Student: The target is a resolvase/invertase-type recombinase catalytic domain-containing protein from Streptomycetaceae, possibly just one domain of it.

Target sequence: MNHKTSVAYGYMRVFCDVTSQQVLAMEARIHRFAQVERLQLVSIYNEFVNGDQSVFNDLVTEVKRASAEVVIVPSLRHFSRNGLLQSLMLSRLEDAAGVEVLTLKEDGADREVPQ

Starting antibody Fv, numbered sequentially along each chain: VH: EVKLDETGGGLVQPGRPMKLSCVASGFDFNNYRMNWVRQSPEKGLEWVAQIFSFDGEVETYYSDSVKGRFTISRDDSKSSVYLQMNNLRAEDMGIYYCTSRTYLFTYWGQGTLVTVSA VL: DVVMTQTPLSLPVSLGDQASISCRSSQSLVHSNGNRRLHWYLQKPGQSPKLLIYKVSNRFSGVPDRFSGSGSGTDFTLKISRVEAEDLGVYFCSQRGRSSQTFGGGTKLEIK

Predicted structure:
Amino acid sequence: MNHKTSVAYGYMRVFCDVTSQQVLAMEARIHRFAQVERLQLVSIYNEFVNGDQSVFNDLVTEVKRASAEVVIVPSLRHFSRNGLLQSLMLSRLEDAAGVEVLTLKEDGADREVPQ
Amino acid sequence: EVKLDETGGGLVQPGRPMKLSCVASGFDFNNYRMNWVRQSPEKGLEWVAQIFSFDGEVETYYSDSVKGRFTISRDDSKSSVYLQMNNLRAEDMGIYYCTSRTYLFTYWGQGTLVTVSA
Amino acid sequence: DVVMTQTPLSLPVSLGDQASISCRSSQSLVHSNGNRRLHWYLQKPGQSPKLLIYKVSNRFSGVPDRFSGSGSGTDFTLKISRVEAEDLGVYFCSQRGRSSQTFGGGTKLEIK
């Protein structure tokens, strides 16, 4: 096995109706995903304030500093439910910071629909 | 060390079934994306199917050329992946590789030959 | 389905020549919400394919620096600055989504 491991960070928004148990369960899923993909997960950034991007901005700064290769999110709605803002945030990570964003669920615009 | 061993290939008549097996070692089988990829002189390398277990669910995916005829499955107790191929056609002939994918790498088995002839 | 088109299908060279192999995808591989990773594999006779270049331009461990990859969007290129005998074989480009993969038809690098 090649010993090279891609550095990853996690990001999730904690919506106002989500319990502490649900937060821990989602964090565990991000950890498991990183293990399956053989990524070195450094930290998970949690955004608690609805509509806020302060934690996301910190994440962008950190992934640039660390030359991270991946950011894991549960789904793109964790950036924003607004499609334009979601696309902008994704662009800030992928285009400006040079990371690849991976979602836990594979059902997206670029993937095949399962039967 | 990652090791993938395919078996089950051989000669089969058109329209008949065949089952391929792949035994995996050297990693946590339950957490990896396992695939079948085939190779023929006419079509080159062609991805066939994937099975992945994550988040309590097993997901399977198929190329259009095999949907409805092939079934990928897994047996975690044997660290094995299977490809059940039904209604085989001449275009299904080739070397079938079991592969394991992570974000950065793909690991390949040695392949098993499937020959479809009358 | 993403179709990968490789040219040329056969590339005869003399040892020491520069070689250039092209790969074109039917869809942009820079889409913001999907996997956009193009890889190059080398398959020597009697062997399974081996990873050569990952993520367009990164050489896999042990791959000599005479190999370089470039490109973006739909157009990608693999270059070999000075072909050696060990470089002969069939080169495949590949696009990998989260579940599916597609491969180019291959380019056979062979001696003139």

Tutor: The structures are computer models, so every effect on binding is a prediction and not a measurement.

Student: What happens in the first round, with the heavy-chain mutations H:F27W and H:Y107M?

Tutor: The variant ranks far lower, so the starting design remains the parent sequence. H:Phe27 in CDR-H1 and H:Tyr107 in CDR-H3 only graze the target's Arg38 (target residues carry no prefix). The variant has no reliable docked structure, and such faint contacts don't explain why.

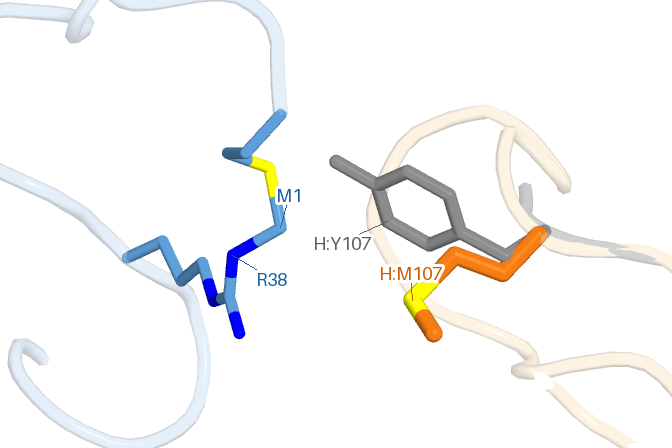
H:Y107M overlaid on the earlier pose with target Met1 and Arg38, showing the old side chain in gray, the new in orange and target residues in blue. Throughout, dashed lines are the polar contacts of just the one model drawn; the discussion ignores those that don't recur across predictions.

Student: What about H:E59D with the light-chain mutation L:R98Q?

Tutor: Predicted affinity is higher, and this becomes the parent sequence. In CDR-H2, H:Glu59 has no lasting contact, whereas the shorter H:Asp59 forms a salt bridge with Arg111. In CDR-L3, L:Gln98 keeps the arginine's hydrogen bond to the Thr103 backbone and its packing on Glu106, trading Phe33 for Leu102. The pose shifts, adding contacts that include a hydrogen bond from L:Ser99 to Glu106. Either mutation could be responsible.

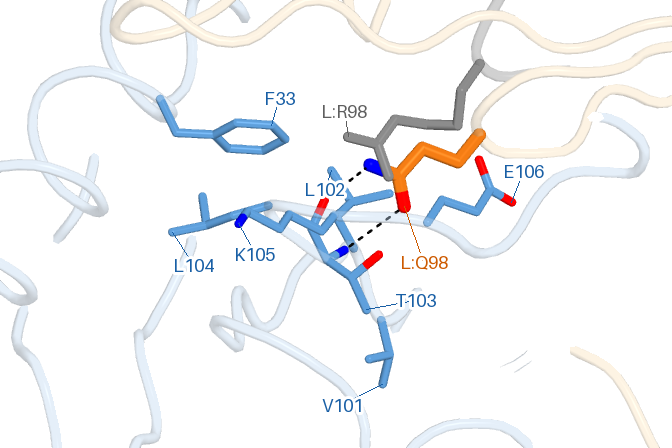
L:R98Q with target Phe33 and the stretch from Val101 to Glu106.

Student: How does L:Y54F fare?

Tutor: It is predicted to be tolerated, with about the same rank, and the parent sequence stays. This framework tyrosine only brushes Lys4, and phenylalanine makes no persistent contact. The hydroxyl seems to contribute little here.

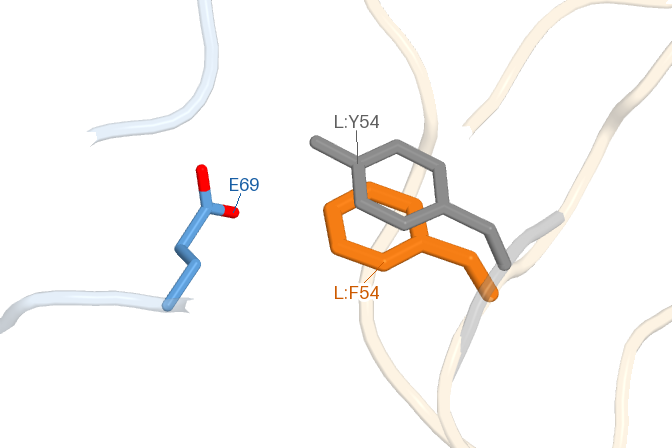
L:Y54F with target Glu69, the old binder overlaid on the new pose.

Student: And H:Y103H, in CDR-H3?

Tutor: It ranks lower and is dropped. H:Tyr103 packs against Ser6, Leu39, Val70, Glu100 and Leu102, and hydrogen-bonds to Glu100. Histidine keeps the hydrophobic neighbors and a hydrogen bond from its backbone to Glu37, but loses Ser6 and Glu100. The smaller ring probably cannot span the site.

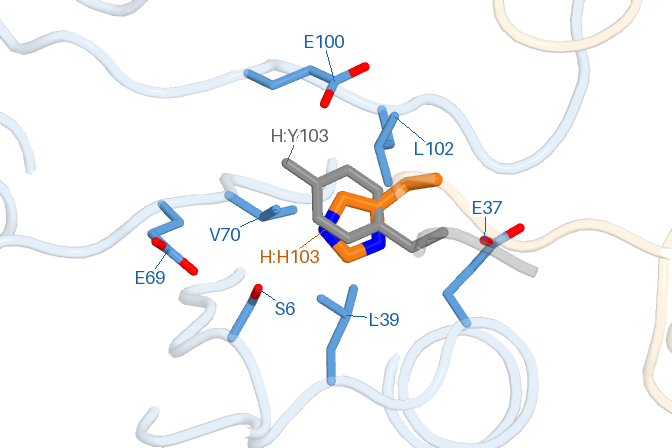
H:Y103H among target Ser6, Glu37, Leu39, Val70, Glu100 and Leu102.

Student: What does H:E57T do?

Tutor: This mutation is predicted to be advantageous and joins the parent sequence. In CDR-H2, H:Glu57 forms a salt bridge with Lys105. Threonine hydrogen-bonds to that lysine instead and packs on Arg111, as H:Asp59 now does too. The added packing may outweigh the lost charge pair.

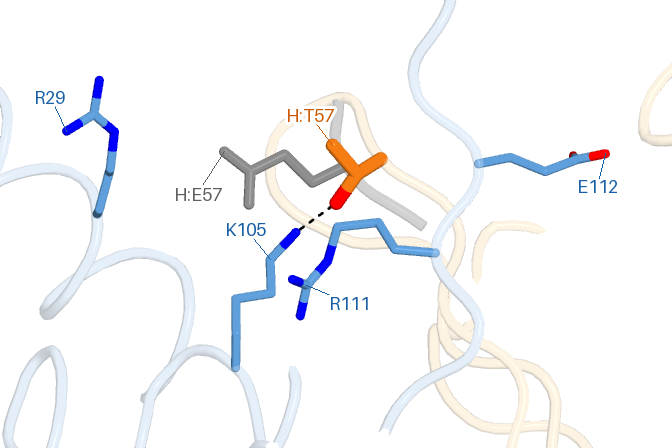
H:E57T with target Lys105, Arg111 and Glu112.

Student: Suppose H:T57E is combined with L:Q98D?

Tutor: Predicted affinity is much lower, so neither is kept. H:Glu57 regains its salt bridge to Lys105 but gives up Arg111. L:Asp98 loses all the glutamine's contacts, and L:Ser99 loses its bond to Glu106. The variant differs from the round two design only by L:Asp98, which points to that residue. Aspartate is shorter, cannot donate a hydrogen bond, and may be repelled by Glu106.

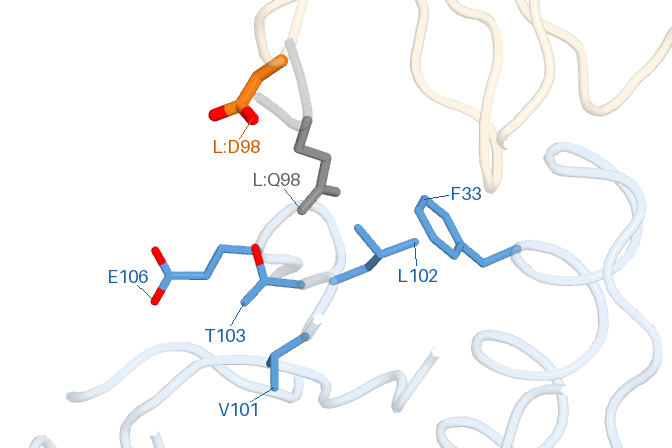
L:Q98D with target Leu102, Thr103 and Glu106.

Student: How do H:T57S and H:Y107N compare?

Tutor: The rank is essentially unchanged, and the parent sequence stands. H:Ser57 keeps the hydrogen bond to Lys105 but, lacking threonine's methyl group, no longer packs on Arg111. H:Asn107 loses the tyrosine's hydrogen bond to Arg38, while H:Tyr32 gains one, which may compensate.

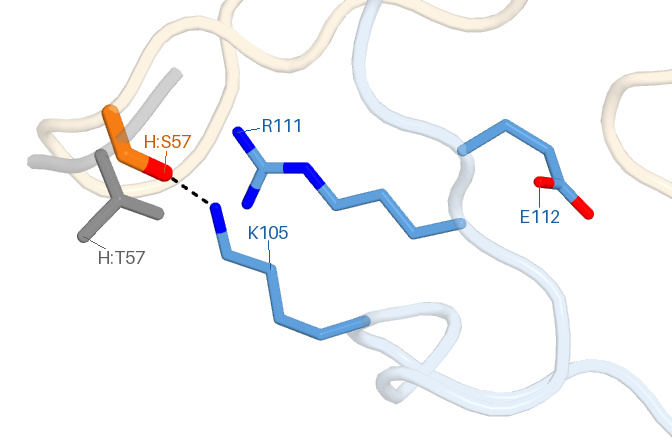
H:T57S with target Lys105, Arg111 and Glu112.

Student: What comes of H:F52R, H:F54L and L:S32W?

Tutor: Together they are predicted to be severely damaging, and are discarded. In the parent sequence, both CDR-H2 phenylalanines rest on Phe33, and H:Phe54 also covers Arg32, Val36 and Leu104. The variant docks differently: H:Arg52 pairs with Glu94 and Glu100, and H:Leu54 meets Leu76, Leu90 and Thr103. Position L:32 has no stable contact either way. The aromatic pair may anchor the original pose, though no mutation is isolated.

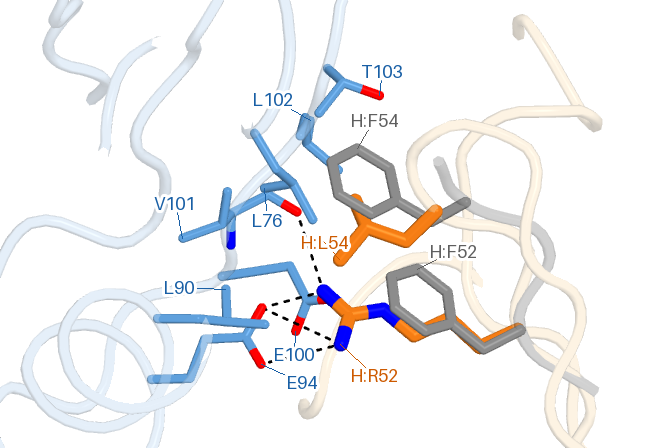
H:F54L and H:F52R with target Leu76, Leu90, Glu94, Glu100 and Thr103, the old binder overlaid on the new pose.

Student: What about L:R37L, in CDR-L1?

Tutor: Predicted affinity is lower, so the arginine stays. Both side chains pack on Glu100, so the contacts alone don't explain the drop. Arginine does form a salt bridge there in the starting design, and its charge plausibly suits a patch that also holds Glu94 and Asp95.

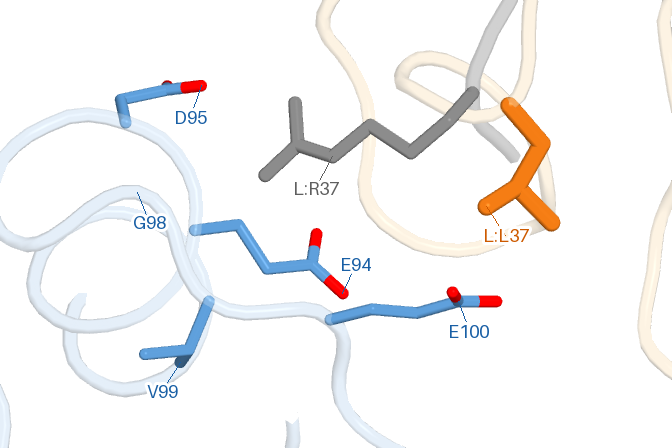
L:R37L with target Glu94, Asp95 and Glu100.

Student: And H:Y32S, H:T57E and L:F60L together?

Tutor: The combination ranks higher and becomes the parent sequence. In CDR-H1, H:Ser32 retains little of the tyrosine's packing on Val36. H:Glu57 again trades Arg111 packing for the Lys105 salt bridge. In CDR-L2, L:Leu60 packs on Asn2 and Lys4, where phenylalanine lay against His3. H:Leu104 and H:Phe105 also reach Lys4, and H:Val58 reaches Glu112.

Since threonine alone outranks glutamate at H:57, the gain probably comes from one or both of the other mutations, perhaps through a closer fit to the target's N-terminus.

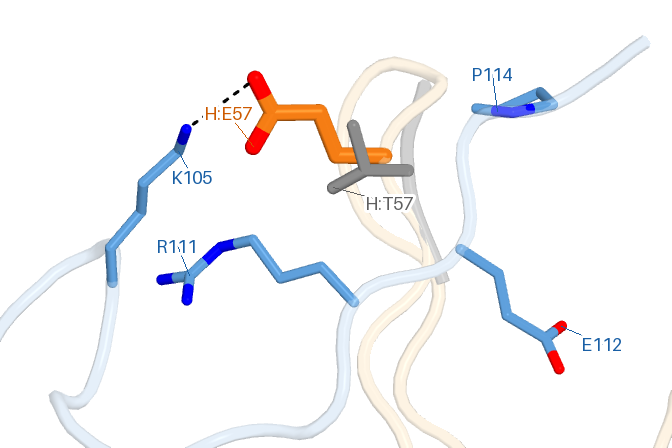
H:T57E with target Lys105, Arg111, Glu112 and Pro114.

Student: What is the effect of H:Y103A?

Tutor: Predicted affinity is far lower, and the tyrosine is retained. Alanine keeps only a backbone hydrogen bond to Glu37, losing all the ring's packing and the bond to Glu100. The salt bridge from L:Lys55 to Glu69 also disappears, as does H:Tyr107's packing on Arg38. The ring appears to steady the surrounding interface as well as fill its own site.

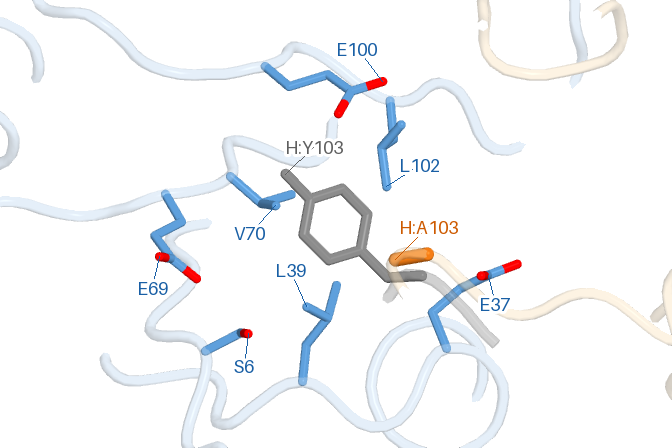
H:Y103A among target Ser6, Leu39, Glu69, Val70, Glu100 and Leu102.

Student: How about H:L104M, H:F105I and H:Y107F, all in CDR-H3?

Tutor: This set ranks lower and is not carried forward. H:Met104 and H:Ile105 both lose the packing on Lys4, as does L:Tyr54, and the methionine merely skims Ser6. H:Phe107 still packs on Arg38 but has no hydroxyl to bond with it. Any of these losses may contribute.

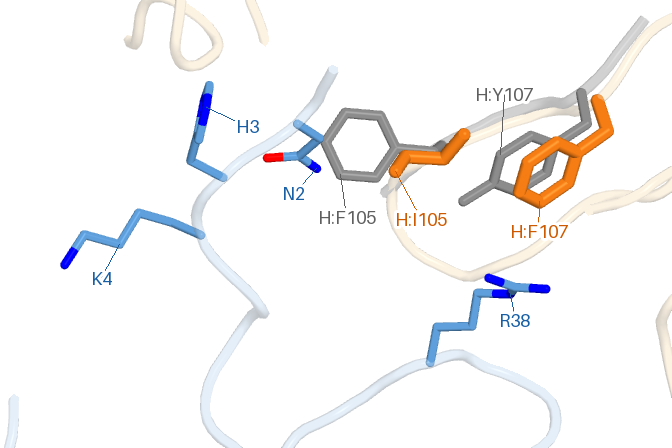
H:F105I and H:Y107F with target Asn2, His3, Lys4 and Arg38.

Student: What happens with H:F27I and L:L60H?

Tutor: The pair is predicted to be damaging, leaving the parent sequence as it is. H:Ile27 loses a marginal contact with Arg38, and the more polar L:His60 loses leucine's packing on Asn2 and Lys4. The latter is the clearer loss, but H:Phe27 might also support its own loop.

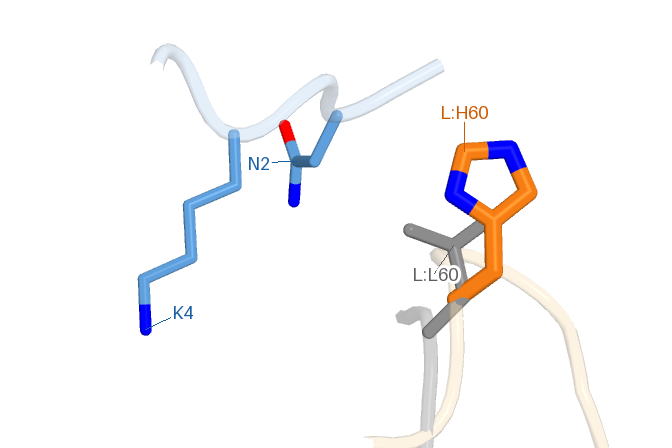
L:L60H with target Asn2 and Lys4.

Student: And H:Y103F, L:N33W and L:L60A?

Tutor: The variant ranks far lower and is set aside. H:Phe103 keeps most of the tyrosine's packing but loses Leu102 and the hydrogen bond to Glu100. In CDR-L1, L:Trp33 packs on Leu90 in place of asparagine's hydrogen bond to Glu94. L:Ala60 no longer reaches Asn2 or Lys4. The pose shifts and H:Val58 parts from Glu112, so the drop cannot be assigned to one mutation.

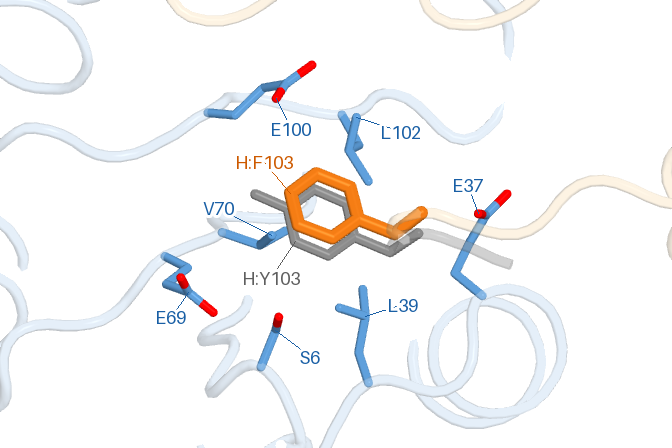
H:Y103F among target Ser6, Leu39, Val70, Glu100 and Leu102.

Student: Which design is best overall?

Tutor: The one from round ten, which ranks far higher than the start and has a confidently modeled interface. It carries H:Y32S, H:E59D, L:F60L and L:R98Q, with H:57 back at glutamate.

Final sequence: VH: EVKLDETGGGLVQPGRPMKLSCVASGFDFNNSRMNWVRQSPEKGLEWVAQIFSFDGEVDTYYSDSVKGRFTISRDDSKSSVYLQMNNLRAEDMGIYYCTSRTYLFTYWGQGTLVTVSA VL: DVVMTQTPLSLPVSLGDQASISCRSSQSLVHSNGNRRLHWYLQKPGQSPKLLIYKVSNRLSGVPDRFSGSGSGTDFTLKISRVEAEDLGVYFCSQRGQSSQTFGGGTKLEIK

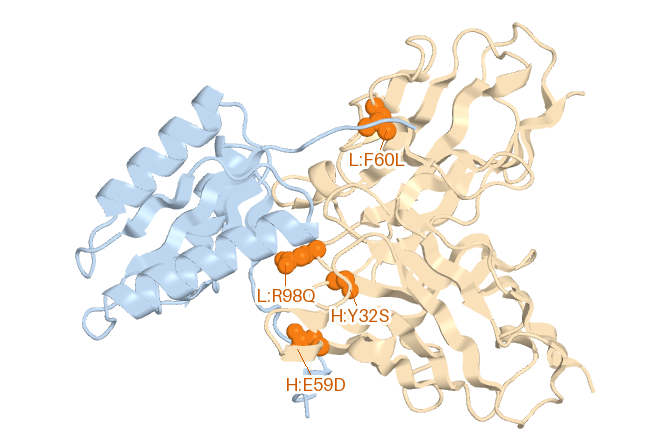
The whole final complex, with the target pale blue, the binder pale orange and side chains that differ from the start as orange spheres.

Student: So what does this target want from a binder?

Tutor: The predictions most clearly favor tyrosine at H:103, filling the site around Leu39, Val70 and Leu102 while hydrogen-bonding to Glu100. They also favor glutamine at L:98 against the Thr103 backbone, and arginine at L:37 beside Glu100.

With less certainty, because the mutations come in groups, they favor phenylalanines at H:52 and H:54 over Phe33, aspartate at H:59 opposite Arg111, and hydrophobic residues at L:60, H:104 and H:105 around Lys4. Position H:57 accommodates glutamate, threonine or serine, each able to engage Lys105.

The models argue against shrinking H:Tyr103, placing aspartate at L:98, making L:37 hydrophobic, or replacing both CDR-H2 phenylalanines.